# Reshaping a nanobody for a metal ABC transporter ATPase

The target was a metal ABC transporter ATPase from Burkholderiaceae.

Target sequence: MGVGMQIAYLGFAGSAALEAEAGAQLVRLDRFRALISGCHLAIEALHTGNGRRAYDVRLDLITRGNELRPVQRCVGEDAKEAMCRAFTEAERALLALQNGQGKGTAATSPALEPGPHAHH

Starting nanobody, numbered sequentially rather than by an antibody scheme: QLQLQESGPGLVKPSETLSLTCTVSGGSISDQDYAWGWIRQPPGKGLEWIGHIWYTGIRFFEPSLENRVTISVDTSKNQFSLKLSSVTAADTAVYYCARFDHLTVEEHRGQGTLVTVSS

Predicted starting complex, target first:
Amino acid sequence: MGVGMQIAYLGFAGSAALEAEAGAQLVRLDRFRALISGCHLAIEALHTGNGRRAYDVRLDLITRGNELRPVQRCVGEDAKEAMCRAFTEAERALLALQNGQGKGTAATSPALEPGPHAHH
Amino acid sequence: QLQLQESGPGLVKPSETLSLTCTVSGGSISDQDYAWGWIRQPPGKGLEWIGHIWYTGIRFFEPSLENRVTISVDTSKNQFSLKLSSVTAADTAVYYCARFDHLTVEEHRGQGTLVTVSS
């Protein structure tokens, strides 16, 4: 009963190093396995106007209720760094969801809630 | 104001293909902040995510459905579609199209359309 992951790349082929980093980042979510069953990680290479490459990292969480919850996208020139930020955002969202459930709320449609209640 | 409208046949015979279209107004399907997808709710059950797509071509599907599901985008009509092949009675559900907003972290769902799989 772990958290599964699907990964997709667009604009580049990915790499073994990125696959390994994604696996390491997924470990961060294991403590939330009562709330989620999986996640989807999309990494898209972008061409910027100055010729430098950037990576757009998008992450979605799949709840035990079979609902998809987006995570705030992260963009950066270092794909591993942007991925790390995306998983940090996922942890923040899951902590907020866990706190809401810990207050005994009988929410019928949690997929319609805004993202995490915390502000930066 | 964003609106999502499902359209398609409400009755499909077993073994045939279920086909639905979502028409998007009040927003652009080409916007990089959004994923577009399909959710269903079988009678007496909770919501089930089916799959979603980014207009640039990234796609994810529920693993148990992935060999039967196609999601397509027509950016010129601001529409996206669902095809689910080889349907059985287990595919009877209310089907919703949805926009998943990765900037504001919100989901916007259409009104839903019932599709019944029956002989």
């Amino acid at each position: 009963m772990g958290v599964g992951m699907q990964i997709a790349y667009l604009g580049f082929a990915g790499s073994a190093a990125l696959e390994a980093e994604a696996g390491a980042q997924l470990v961060r979510l294991d403590r939330f396995r009562a709330l989620i069953s999986g996640c989807h990680l999309a990494i898209e290479a972008l061409h910027t106007g100055n010729g430098r490459r950037a990576y757009d990292v998008r992450l979605d969480l799949i709840t035990r209720g079979n609902e998809l919850r987006p995570v705030q996208r992260c963009v950066g020139e270092d794909a591993k760094e942007a991925m790390c930020r995306a998983f940090t955002e996922a942890e923040r969202a899951l902590l907020a969801l866990q706190n809401g459930q810990g207050k005994g709320t009988a929410a019928t449609s949690p997929a319609l809630e805004p993202g995490p209640h915390a502000h930066h | 104001q964003l609106q999502l409208q499902e359209s398609g046949p409400g009755l499909v015979k077993p073994s045939e293909t279920l086909s639905l279209t979502c028409t998007v107004s009040g927003g652009s399907i080409s916007d990089q902040d959004y994923a577009w997808g399909w959710i269903r709710q079988p009678p007496g059950k909770g919501l089930e995510w089916i799959g979603h797509i980014w207009y640039t071509g990234i796609r994810f599907f529920e693993p148990s459905l992935e060999n039967r599901v196609t999601i397509s985008v027509d950016t010129s009509k601001n529409q996206f579609s669902l095809k689910l092949s080889s349907v059985t009675a287990a595919d009877t559900a209310v089907y919703y199209c949805a926009r998943f907003d990765h900037l504001t972290v919100e989901e916007h769902r259409g009104q839903g359309t019932l599709v019944t799989v029956s002989s």

None of these nanobodies was made or tested, and every structure and binding effect described here is a computed prediction.

## CDR3 and CDR2 around the target's Asp60 and Pro70

The first step was E106F in CDR3, where the binder's Glu106 only grazed the target's Pro70. The variant was predicted to bind far worse than the starting design, and it could not be placed on the target with confidence. Such a faint original contact does not explain so large a loss.

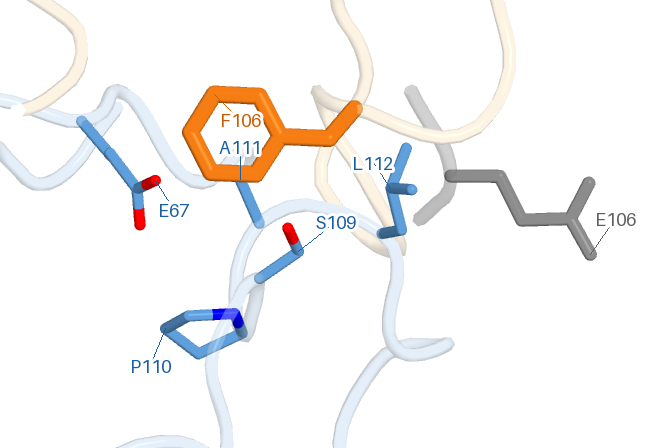
E106F laid onto the earlier design's pose, with the old side chain in gray, the new one in orange, and target residues including Glu67, Pro110 and Leu112 in blue. Dashes in these pictures mark polar contacts in a single prediction; only those that persist from model to model count as bonds in the text.

Next came H52N in CDR2. The binder's His52 rested against the target's His40 and Leu68 and formed a hydrogen bond with its Asp60. The replacement gave a far poorer predicted binder, with no reliable binding geometry. Asparagine can also donate hydrogen bonds, but it is shorter and has no ring, so it probably could not reach the aspartate while filling the same space.

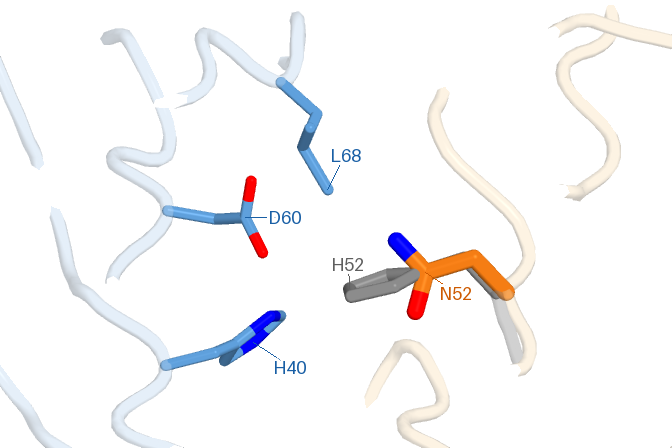
H52N laid onto the earlier design's pose, beside the target's His40, Asp60 and Leu68.

W54Y/H102R changed both loops at once. The binder's Trp54 lay against the target's Arg58. Its His102 hydrogen-bonded to the target's Asp60, leaned on Pro70 and paired backbone to backbone with Arg73. This variant was predicted to bind much worse, and no trustworthy complex emerged. A smaller aromatic ring at 54 or a long, charged side chain at 102 could have been responsible, and this step could not separate them.

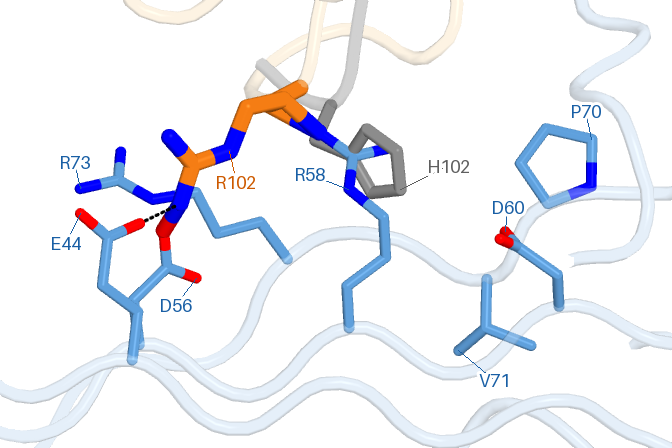
H102R among target residues including Arg58, Asp60, Pro70 and Arg73.

In T56N/H102R, the same histidine replacement was paired with a change at the binder's Thr56, which lightly brushed the target's Leu10 and Glu44. Again the result was a far poorer predicted binder whose placement was uncertain. The shared arginine was a plausible cause, although the asparagine could also have contributed.

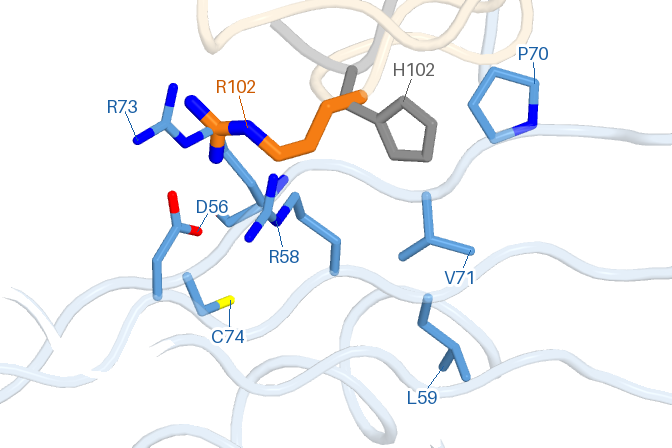
H102R laid onto the earlier design's pose, near the target's Asp56, Arg58, Pro70 and Arg73.

H102L/V105T put leucine in place of that histidine and also replaced the binder's Val105, which sat against the target's Pro70 and Gln72. The pair was predicted to bind far worse, leaving no dependable contacts to inspect. Leucine's side chain cannot form a hydrogen bond with the target's Asp60, and threonine brings a hydroxyl to a partly nonpolar contact. Either might have mattered.

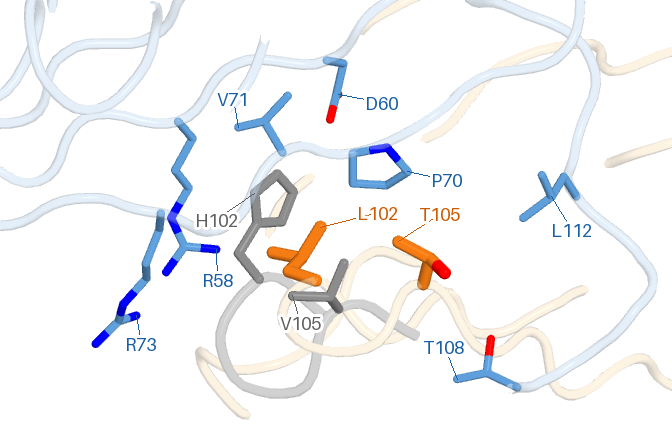
H102L/V105T with target residues including Asp60, Pro70, Val71 and Arg73.

## CDR1 and the target's arginines

The starting sequence was still the best design so far when D33R was tried. The binder's Asp33 formed a salt bridge with the target's Arg73. Reversing its charge produced a much poorer predicted binder, without a convincing bound arrangement. The likely reason was electrostatic, since an attraction between opposite charges had been exchanged for two arginines that would repel each other.

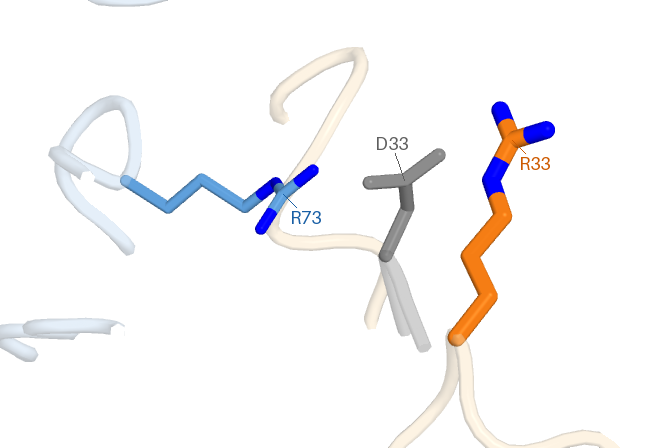
D33R and the target's Arg73.

Q32D/H102R followed. The binder's Gln32 made only glancing contact with the target's Arg58 and Arg73, while His102 engaged the target's Asp60, Pro70 and Arg73. The combination was predicted to bind far worse, and its position on the target was unresolved. An aspartate near two arginines is chemically reasonable, but its own effect could not be read alongside the change at 102.

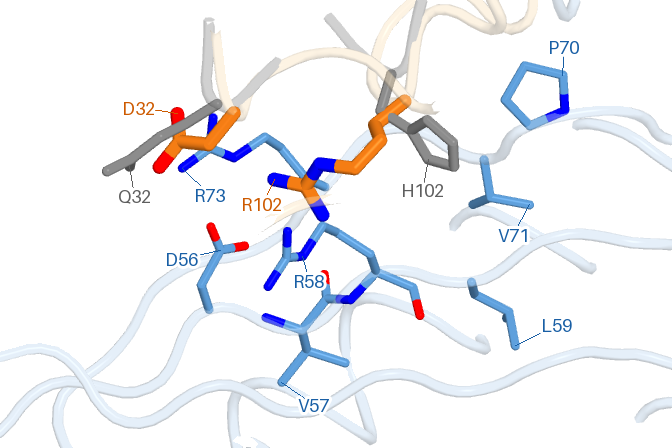
Q32D/H102R laid onto the earlier design's pose, with the target's Asp56, Arg58, Pro70 and Arg73.

## Across the target's strands

D33L/F60E replaced the binder's salt-bridging Asp33 together with its Phe60, a CDR2 residue whose ring lay across the target's Gln6, Ala8, His40 and Ala42. This was a far poorer predicted binder, and the modelled complex was unreliable. Leucine cannot pair with the charge of the target's Arg73, and glutamate would be costly to bury against alanine methyl groups, so both replacements were plausible causes.

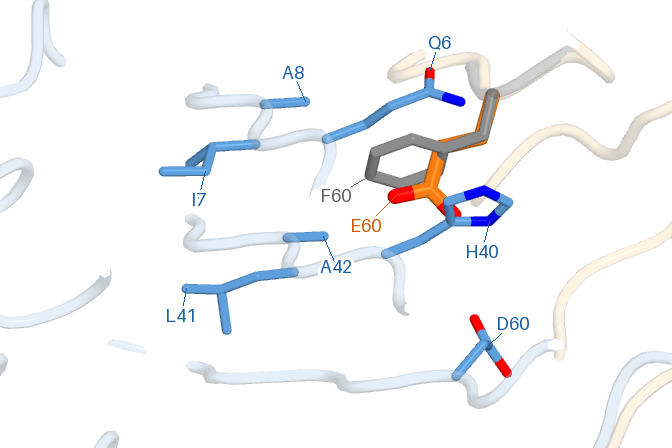
F60E laid onto the earlier design's pose, by the target's Gln6, Ala8, His40 and Ala42.

With F60V/V105Y, the side chain covering that same strand surface became smaller, while the one against the target's Pro70 and Gln72 became larger. The variant was predicted to bind much worse and had no credible placement. Valine may have left a gap over the strands, or tyrosine may have crowded the CDR3 contact.

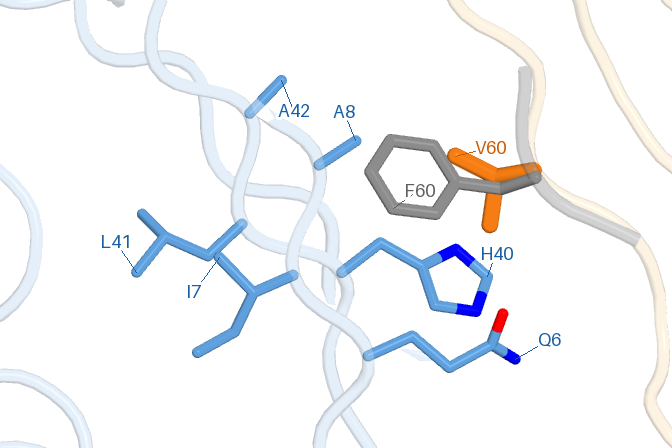
F60V laid onto the earlier design's pose, with target residues including Gln6, Ala8, His40 and Ala42.

H102R was then tried alone, replacing the binder's ring that bonded to the target's Asp60 and rested on Pro70. It made a far poorer predicted binder, again with no dependable geometry. This replacement was therefore enough to account for the earlier losses that included it, though that did not clear its partners. Arginine can pair with aspartate, but here it was probably too long for the space, and its charge would have been close to the target's Arg58 and Arg73.

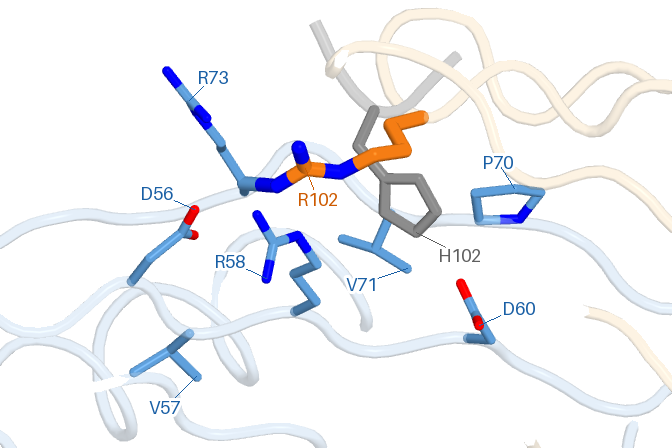
H102R with the target's Asp56, Arg58, Asp60, Pro70 and Arg73.

## The target's Leu68 to Arg73 stretch and its neighbors

The next step, still on the starting sequence, was F100Y in CDR3. The binder's Phe100 made a hydrophobic contact with the target's Leu68. With tyrosine there, the nanobody was predicted to bind far better, and it became the best design so far. Tyr100 kept the Leu68 contact and also reached the target's Pro70. Wider coverage of this nonpolar patch probably helped, although the added contact alone may not explain the size of the gain. No hydrogen bond to the target was evident for the new hydroxyl.

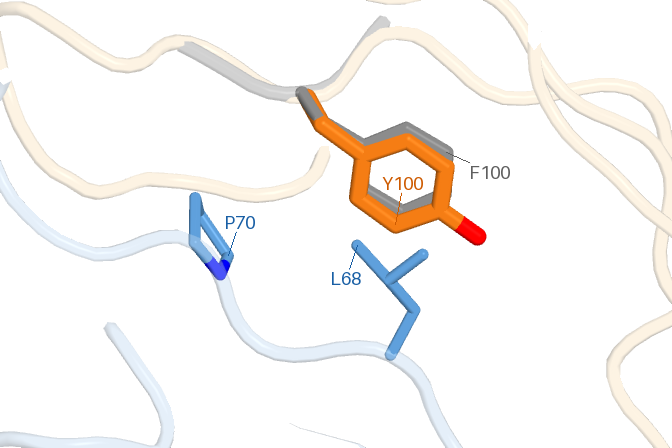
F100Y beside the target's Leu68 and Pro70.

On that background, Q32Y replaced the CDR1 glutamine that skimmed the target's Arg58 and Arg73. The variant was predicted to bind about as well as before, and it was not carried forward. Tyr32 lay against the target's Leu46, and elsewhere the binder's Thr56 gained close contact and a hydrogen bond with the target's Glu44. These additions brought no clear predicted benefit, a reminder that extra contacts need not improve a design.

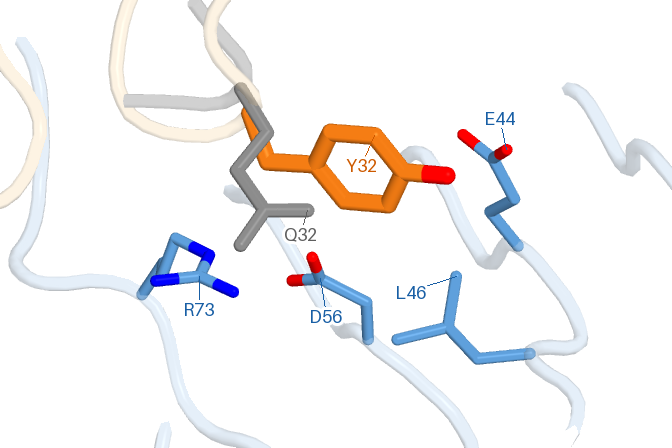
Q32Y with the target's Glu44, Leu46, Asp56 and Arg73.

V105P returned to the CDR3 valine that touched the target's Pro70 and Gln72. The result was a better predicted binder, so Pro105 joined Tyr100 in the best design so far. Proline preserved those contacts and added the target's Val71. Its compact ring probably fitted this stretch more closely, and its restricted backbone may have helped hold CDR3 in shape. The threonine and tyrosine tried earlier offered no such restriction, though neither had been tried alone.

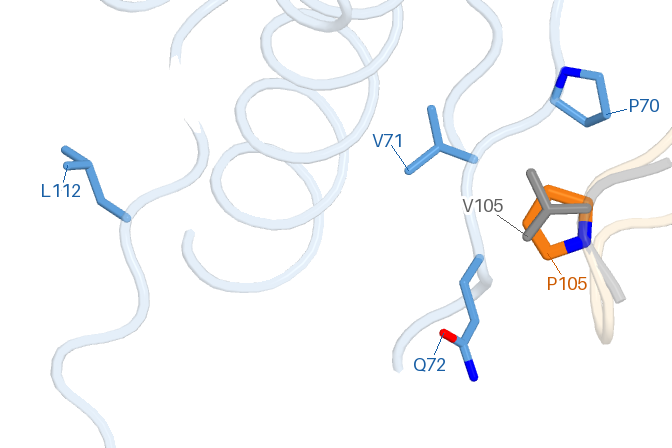
V105P with the target's Pro70, Val71, Gln72 and Leu112.

## The CDR2 face and neighboring CDR3 positions

I58W/F60T altered two binder residues lying over the target's strands. Ile58 touched the target's Leu10 and Ala42, and Phe60 covered its Gln6, Ile7, Ala8, His40 and Ala42. Compared with the best design so far, this variant was predicted to bind far worse, and it could not be positioned reliably. Tryptophan may have been too bulky at 58, or threonine too small and polar at 60.

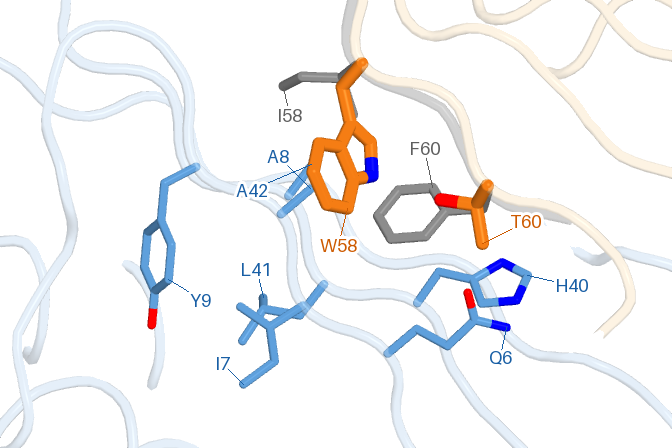
I58W/F60T laid onto the earlier design's pose, near the target's Gln6, Ala8, His40 and Ala42.

R59A/L103K changed the binder's Arg59, which had no persistent contact with the target, and its Leu103, which only just reached the target's Gln72. The pair was predicted to bind better, and both replacements were kept. Ala59 likewise had no lasting contact, Lys103 remained at the fringe of Gln72, and the binder's framework residue Leu47 lost its contact with the target's Glu67. The contacts do not explain the improvement, and neither replacement can be credited alone.

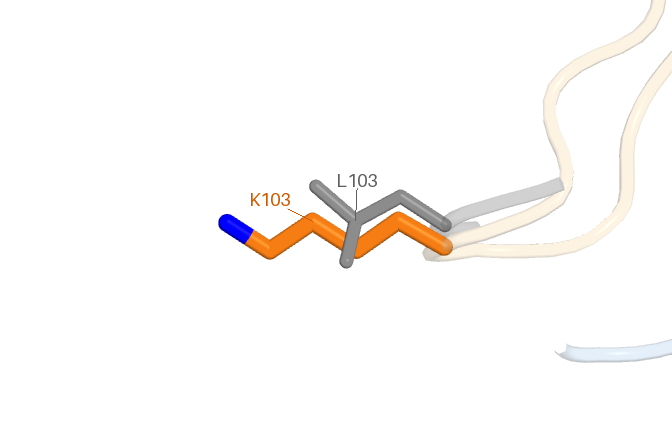
L103K, with no target residue close enough to be drawn.

W54Y/H102R was then applied to this updated design. The binder's Trp54 still rested on the target's Arg58. His102 now lay against the target's Pro70 and Arg73, with hydrogen bonds to Asp60 and to the backbones of Val71 and Arg73. Once more the pair gave a far poorer predicted binder with an uncertain placement. The gains elsewhere apparently could not compensate for losing the histidine, and the effect of tyrosine at 54 remained unknown.

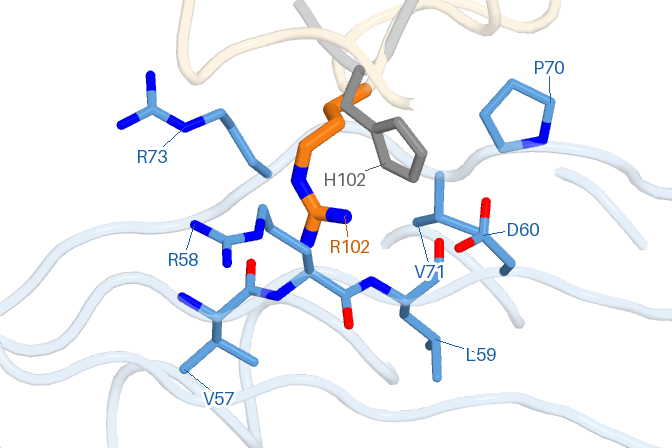
H102R laid onto the earlier design's pose, among the target's Arg58, Asp60, Pro70, Val71 and Arg73.

F60M exchanged the binder's ring over the target's Gln6, Ala8, His40 and Ala42 for a flexible hydrophobic chain. It was predicted to bind far worse and was dropped. Met60 touched the target's Gln6, Ile7, Ala8 and His40, but not Ala42. The binder's His52 lost its hydrogen bond to the target's Asp60 and its contact with Leu68, and the binder's Trp49 parted from the target's Ile62. New contacts linked the binder's Gln32, Glu48 and Trp54 to the target's Arg58, Asn66 and Leu10, respectively. This rearrangement suggested that hydrophobicity was not enough at 60, and that the flat ring helped seat the surrounding interface.

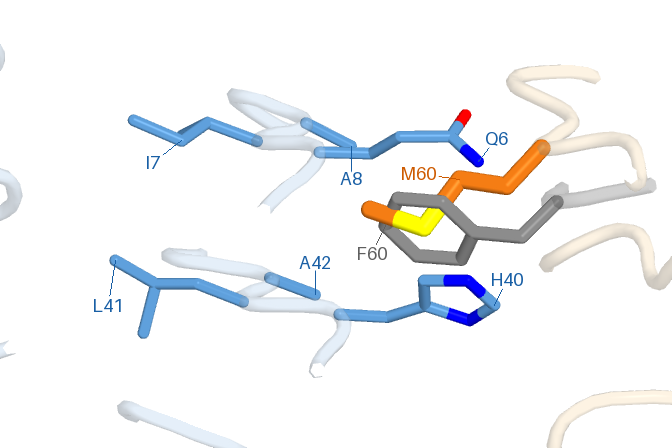
F60M with target residues including Gln6, Ile7, Ala8, His40 and Ala42.

## The interface as a whole

The best design overall carried R59A/F100Y/L103K/V105P. It was a far better predicted binder than the start, with a confidently modelled interface.

Its sequence: QLQLQESGPGLVKPSETLSLTCTVSGGSISDQDYAWGWIRQPPGKGLEWIGHIWYTGIAFFEPSLENRVTISVDTSKNQFSLKLSSVTAADTAVYYCARYDHKTPEEHRGQGTLVTVSS

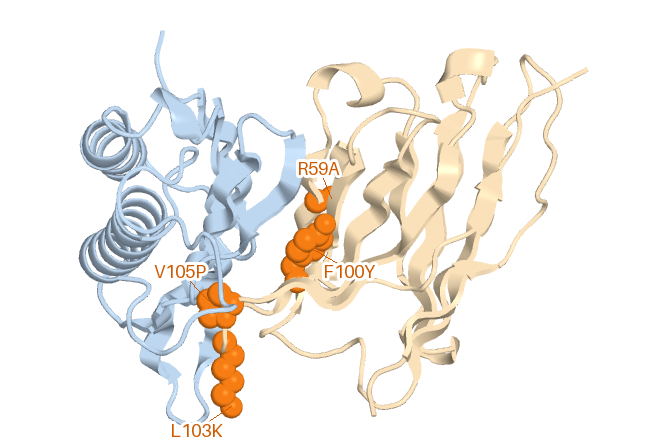
The whole complex, with the target in pale blue, the binder in pale orange and the side chains of R59A/F100Y/L103K/V105P as orange spheres.

Over the target's strands, the predictions favored rings: phenylalanine at binder position 60 to cover the surface around the target's Ala8 and Ala42, and histidines at 52 and 102 to hydrogen-bond with the target's Asp60. The binder's Trp49, Trp54, Thr56 and Ile58 completed this face, although their individual importance was never isolated. Along the target's Leu68 to Arg73 stretch, the preferred binder residues were tyrosine at 100, a compact proline at 105 and a negatively charged aspartate at 33. Ala59 and Lys103 were favored as a pair, for reasons the contacts left open.

The predictions argued against arginine at binder positions 33 or 102, asparagine at 52 and phenylalanine at 106, and every variant that gave up the ring at 60 fared far worse. They favored a binder that kept its aromatic cover over the strands and its polar partners for the target's Asp60 and Arg73, while fitting CDR3 more closely around the target's Pro70.